Student: The target is the ribonuclease P protein component: MNKPKQILRLRKRAEFLALRNGEKRRGPLFLLEVRERTEEESQTAKIGEKPRAGFTVTKKNGNAVIRNRIRRRLREAVRCHAGRDMAPSTDYVIVAREQALTAPFSRLTEELSRRIKAKGERRGDGKRRTERPESGPVNGK

The starting nanobody is: QLQLVESGGGLVQAGGSMRLSCAASRNIYTYSLGWHRQAPGKQRELVAKIGVTGATYADSVKGRFTISRDNTKNTVYLQMNSLKVEDTAVYYCAAYDYFTDKTYWGQGTQVTVSS

Computed backbone of the complex, before any changes:
Amino acid sequence: MNKPKQILRLRKRAEFLALRNGEKRRGPLFLLEVRERTEEESQTAKIGEKPRAGFTVTKKNGNAVIRNRIRRRLREAVRCHAGRDMAPSTDYVIVAREQALTAPFSRLTEELSRRIKAKGERRGDGKRRTERPESGPVNGK
Amino acid sequence: QLQLVESGGGLVQAGGSMRLSCAASRNIYTYSLGWHRQAPGKQRELVAKIGVTGATYADSVKGRFTISRDNTKNTVYLQMNSLKVEDTAVYYCAAYDYFTDKTYWGQGTQVTVSS
């Protein structure tokens, strides 16, 4: 029986911190932070080209029970649906907004997939409204 | 099924330049993309690979070759400058799918560098 490949998890604080300066893709249910890993980072972590996902649910979203429910919903949305759209060698952090608790699950998965596929605002996308200079912004077997 | 078709190969004088293109049959955003080459009597070797923004090169081509991608055209490119006779090979486009652990290959395009 086949086993679906799973999106790896970000677990270390340093991994989350690296995303703070990454590309931001805002949505109504969450903020998505996106960062391509260096080859060295992937080798050190022994993860190949697999994407990783992390989930940030701050105390402003509610008590521990509420926050855990939001985390579970986001993890499931990535695991079963939106994770398939993730780019290789790329780390993603999903920073929940409170609406992630109550939105229909199908809407949560659709919004995640849309933001994962989007180029993002440039900060990629600095020409849109902020006009920032750009700096630059593998085959694994 | 992802299909890859290379183009742009041919004959070029040493010191010259050439640009290879690889057209993909579908969206390439989730694939890791690269160029490999195989000279007569030798094994296929990696030339360059590109992720979302970063690229890696074989030592023998650093500074001379540049890989790039255009996701809106589903195309990956190899710009080859300062060509040497040793660069003579069939060049293959490759796309790796981390989800299935499968690599897709093009048919190859011949590059011949004459002295």

How does it sit?

Tutor: All structures and binding effects here are computed, and none of these binders was made or assayed. Numbering is sequential along each chain. CDR1 lies against the target's D85, A87 and P88, CDR2 runs alongside its strand residue E36, and CDR3 rests aromatic rings around its P51 and R84.

Student: Binder K49 forms a salt bridge with target E39. What does K49->W do?

Tutor: Predicted affinity falls sharply, and no reliable pose emerges. Trading a charge pair for a bulky ring probably suits this acidic spot poorly.

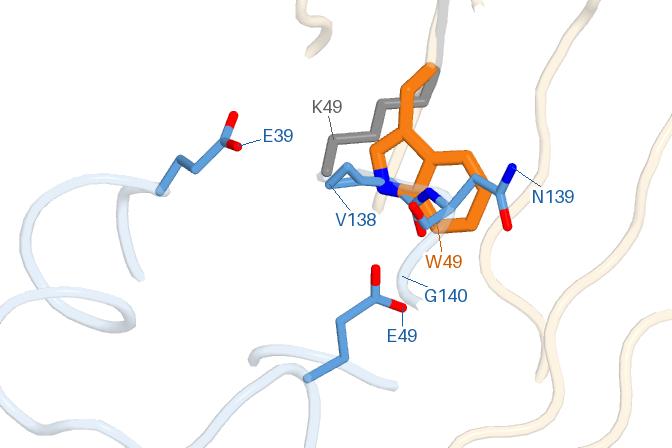
K49->W is overlaid on the earlier pose near target E39 and E49, with the old side chain gray, the new orange and target residues blue. Here and below, any dashes link polar atoms that lie close in one sampled model; the text follows the consensus of the predictions, so the two can differ.

Student: Binder Y98 touches target P51, M86 and P88 and hydrogen-bonds to the M86 backbone. What about Y98->F?

Tutor: It ranks far lower, with its placement uncertain. Only the hydroxyl is removed, suggesting that the hydrogen bond matters.

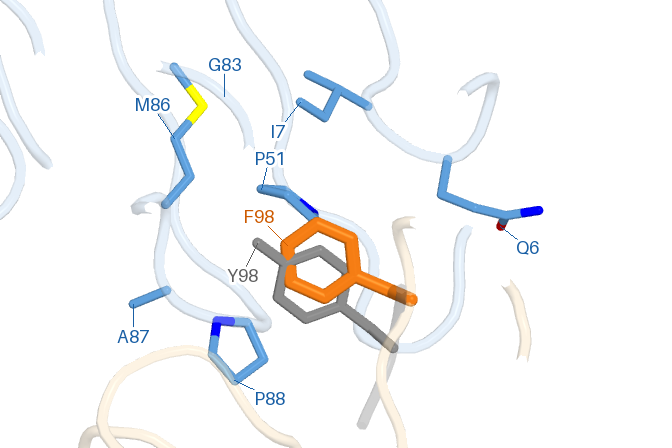
Y98->F is shown with target P51, M86 and P88.

Student: And L33->M, at a CDR1 position without steady target contact?

Tutor: Computed binding goes down and the pose becomes doubtful. The contacts don't explain why.

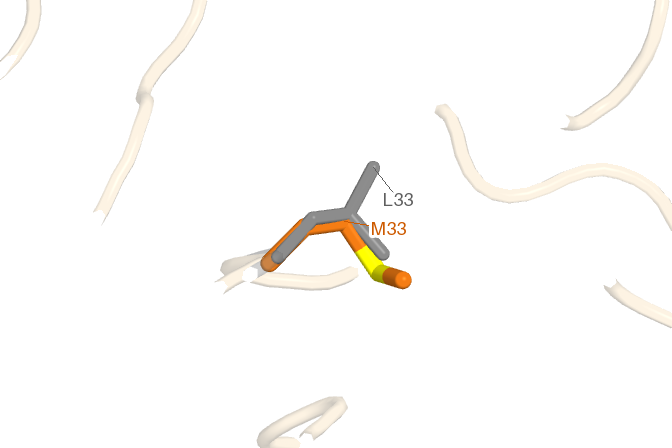
L33->M is shown with no target residue close enough to draw.

Student: Binder T30 touches target D85, while binder S32 hydrogen-bonds to target E49 and touches P88. How does T30->V/S32->T fare?

Tutor: It brings a large predicted loss and no dependable pose. Losing a hydroxyl at 30 or crowding position 32 could be responsible.

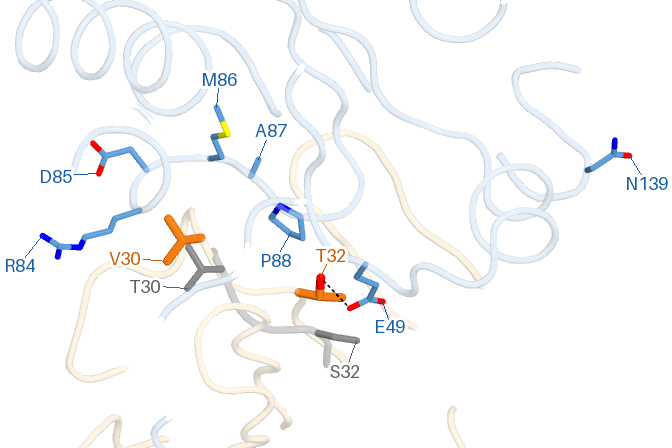
T30->V/S32->T is shown with target E49, D85 and P88.

Student: What about T53->N/F99->E? The threonine hydrogen-bonds to target E36, and the phenylalanine lies against target R84.

Tutor: Predicted affinity is much lower, and the docking is unresolved. Glutamate may be a poor replacement for a ring against arginine, but neither substitution is isolated.

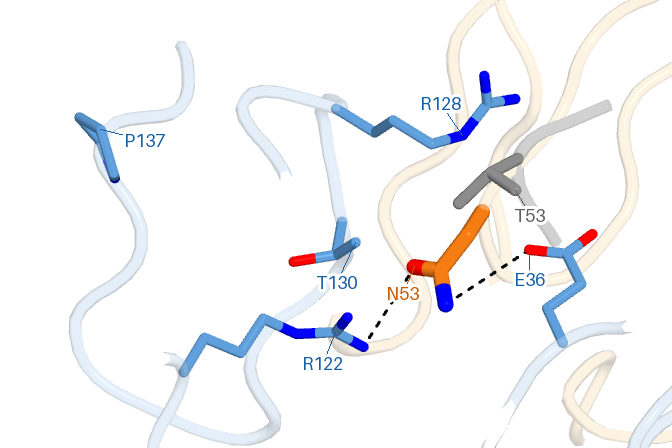
T53->N is shown with target E36 and R122.

Student: And S32->Y/Y98->H, changing the hydrogen-bond partners of target E49 and M86?

Tutor: This design ranks far lower, without a convincing pose. Tyrosine may be too large at 32, or histidine too short at 98.

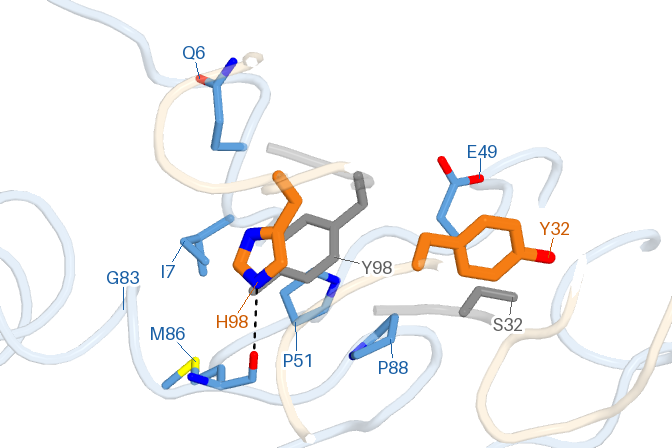
S32->Y/Y98->H is shown with target E49, M86 and P88.

Student: Binder Y31 only grazes target P88. What does Y31->F do?

Tutor: Predicted affinity falls, and the placement is uncertain. So faint a contact offers no clear explanation.

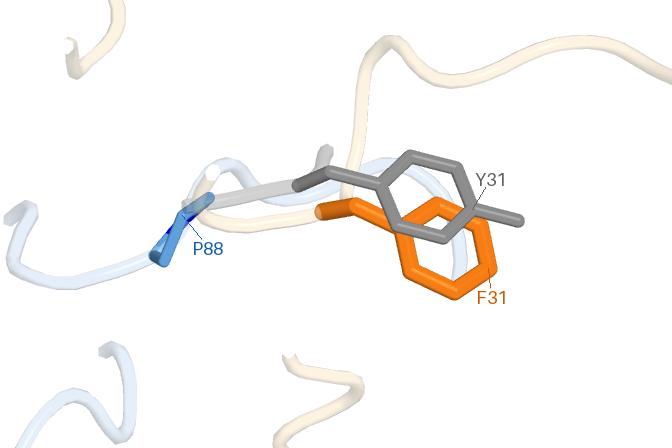
Y31->F is shown with target P88.

Student: Binder T53 bonds to target E36 through both backbone and side chain. What about T53->K?

Tutor: Predicted affinity rises, making this the running best. The lysine keeps only the backbone bond. Its charge may suit the acidic neighborhood, though no salt bridge appears.

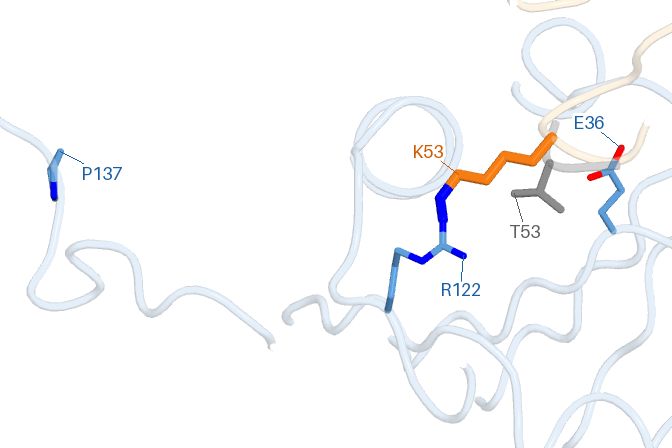
T53->K is shown with target E36, R122 and P137.

Student: In that design, binder Y29 touches target A87 and K117 and hydrogen-bonds to the I116 backbone, while binder F99 meets target Q6 and R84. And Y29->E/F99->M?

Tutor: Computed binding goes down steeply, leaving no trustworthy pose. Either missing ring could contribute.

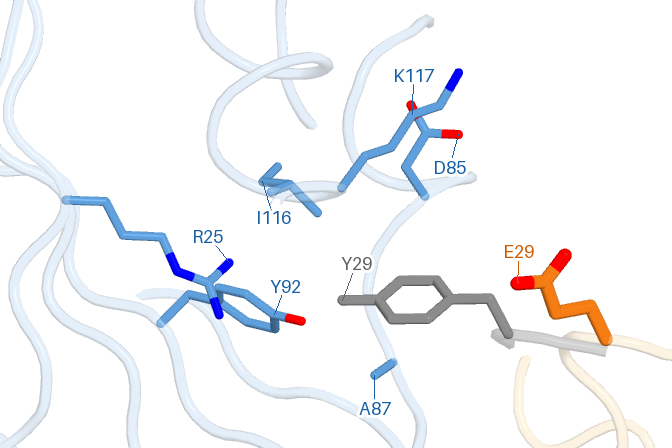
Y29->E is shown with target A87, I116 and K117.

Student: What about Y29->E alone, at that same contact with target I116?

Tutor: It also ranks far lower and lacks a settled pose, so this substitution suffices for the loss. Glutamate probably cannot reproduce tyrosine's packing or donate its hydrogen bond.

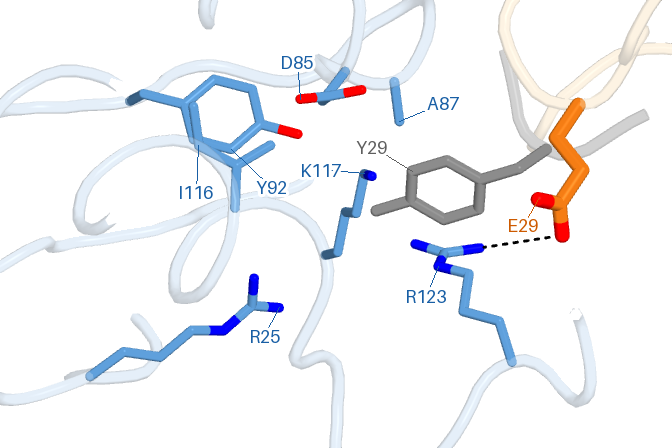
Y29->E is shown with target D85, I116 and K117.

Student: And Y98->Q, where the tyrosine touches target P51 and P88 and bonds to M86?

Tutor: The predicted loss is large, with no clear docking. Glutamine can donate a hydrogen bond, but likely lacks the reach and flat surface needed here.

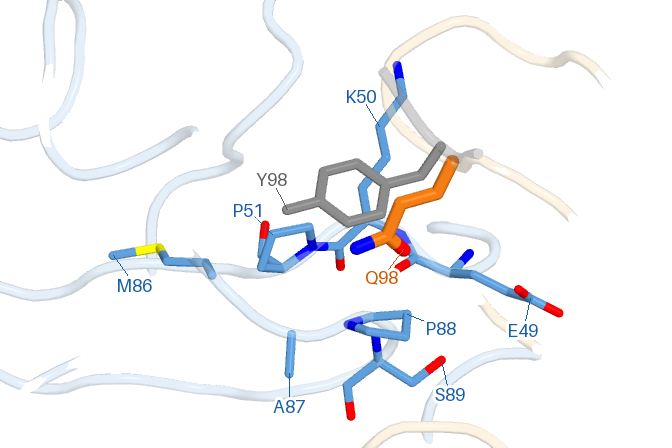
Y98->Q is overlaid on the earlier pose near target P51, M86 and P88.

Student: How does Y29->E/T30->R fare, changing the residues against target I116 and D85?

Tutor: Predicted affinity is far lower, and the pose is unreliable. Arginine could in principle pair with target D85, but it does not rescue Y29->E.

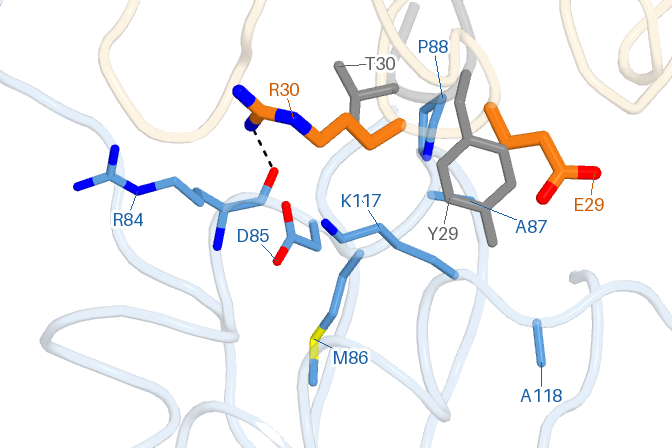
Y29->E/T30->R is shown with target D85, A87 and K117.

Student: Binder G51 in CDR2 just brushes target E36 and P88. What does G51->R do?

Tutor: Computed binding goes up greatly, and it joins T53->K in the running best. The arginine forms a salt bridge with target E36 and rests on S89, probably filling unused space with a complementary charge. Binder Y98 also gains contact with target E49, while binder F99 leaves target Q6.

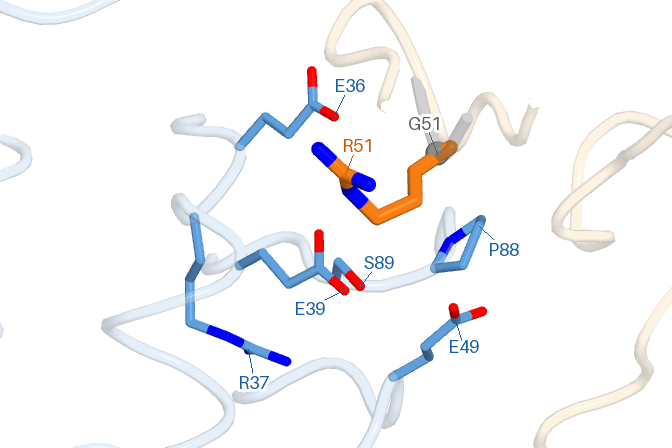
G51->R is shown with target E36, E49 and S89.

Student: What about Y29->G/K53->T? The tyrosine now touches target D85, A87, I116 and K117, and the lysine's backbone bonds to target E36.

Tutor: Predicted affinity falls sharply. The glycine only skims target A87 and P88. The threonine keeps its backbone bond to target E36, but binder G54 loses its own. Both the missing ring and the reversal of T53->K may contribute.

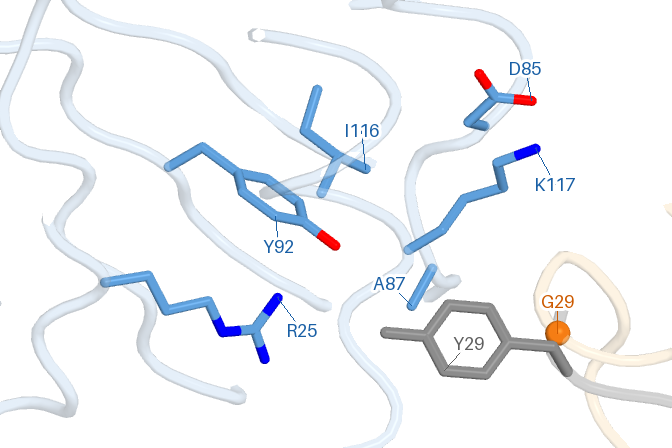
Y29->G is shown with target A87, I116 and K117.

Student: And G54->R/Y98->W? The glycine's backbone bonds to target E36, while the tyrosine touches target E49, K50, P51 and P88 and bonds to M86.

Tutor: It ranks higher, and both substitutions enter the running best. The tryptophan keeps the hydrogen bond and nestles among target Q6, I7, P51, R84, M86 and P88. The arginine keeps its backbone bond, adds bonds to the target backbone at E36 and R37, and touches T38, though it nears the target's like-charged R35.

Salt bridges from binder K49 and R51 to target E39 and E36 are lost. Broader packing and added hydrogen bonds plausibly outweigh that, but neither substitution can be credited alone.

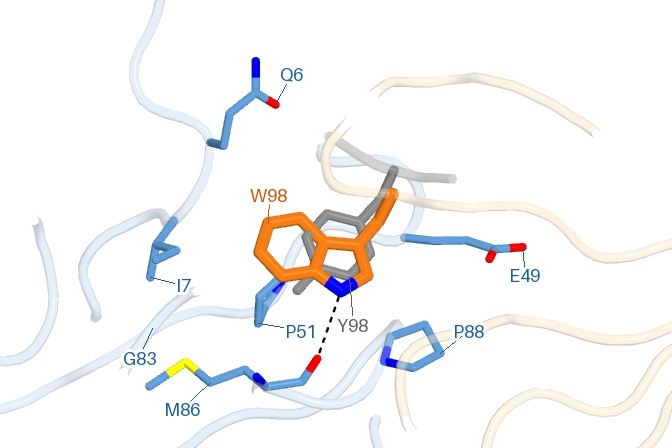
Y98->W is shown with target Q6, I7, P51, M86 and P88.

Student: Binder F99 now lies against target Q6 and R84. What does F99->Y do?

Tutor: Predicted affinity is essentially unchanged, so the running best keeps F99. Tyrosine retains those contacts and adds target P4, but its hydroxyl seems to offer little.

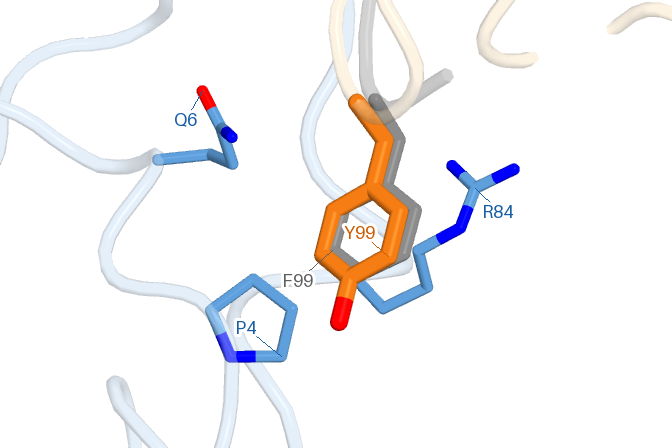
F99->Y is shown with target P4, Q6 and R84.

Student: And T30->H/V52->H? The threonine touches target D85, and the valine lies against target E36 with a backbone bond to it.

Tutor: There is a predicted loss. Binder H30 makes only glancing contacts, while H52 holds target E36 and adds A87. Binder K53 pairs with target E23 but approaches the positive R25. Looser packing at 30 or that repulsion might be the cost.

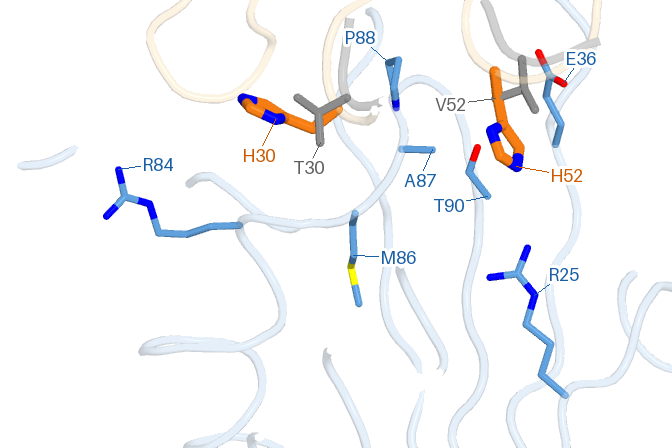
T30->H/V52->H is shown with target R25, E36 and A87.

Student: What about W98->V, where the tryptophan bonds to target M86 and lies among I7, P51 and P88?

Tutor: Computed binding goes down. Valine touches just target E49, and binder F99 shifts onto target I7 and P51, apparently without making up for the lost ring and hydrogen bond.

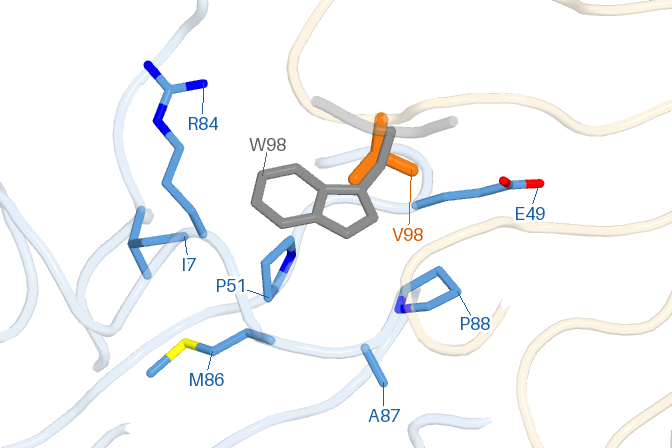
W98->V is shown with target I7, E49 and P51.

Student: Which design ranks highest overall?

Tutor: The one carrying G51->R/T53->K/G54->R/Y98->W, which ranks far above the start and has a confidently predicted interface: QLQLVESGGGLVQAGGSMRLSCAASRNIYTYSLGWHRQAPGKQRELVAKIRVKRATYADSVKGRFTISRDNTKNTVYLQMNSLKVEDTAVYYCAAYDWFTDKTYWGQGTQVTVSS

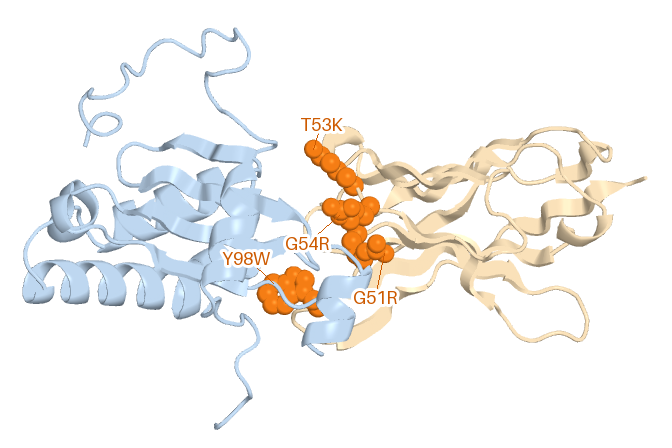
The final complex shows the target in pale blue and the binder in pale orange, with side chains that differ from the start as orange spheres.

Student: What does this target want from a binder?

Tutor: The predictions favor large aromatic residues that donate hydrogen bonds to the target backbone: tyrosine at binder 29 for target I116, and tryptophan or tyrosine at binder 98 for target M86. At binder 99, either phenylalanine or tyrosine serves against target R84.

In CDR2, they favor backbone bonds from positions 52 to 54 to target E36, along with long, positive side chains near the target's glutamates. The support is clearest for binder R51, followed by K53, while R54 appears only alongside W98. Binder K49, which ends up paired with target E49, is worth keeping, as are the small, polar binder residues T30 and S32.

They disfavor glutamate or glycine at 29, tryptophan at 49, and side chains at 98 that are short or cannot donate a hydrogen bond. Even the conservative substitutions Y31->F and L33->M lower predicted affinity, so a position with little target contact is not necessarily free to change.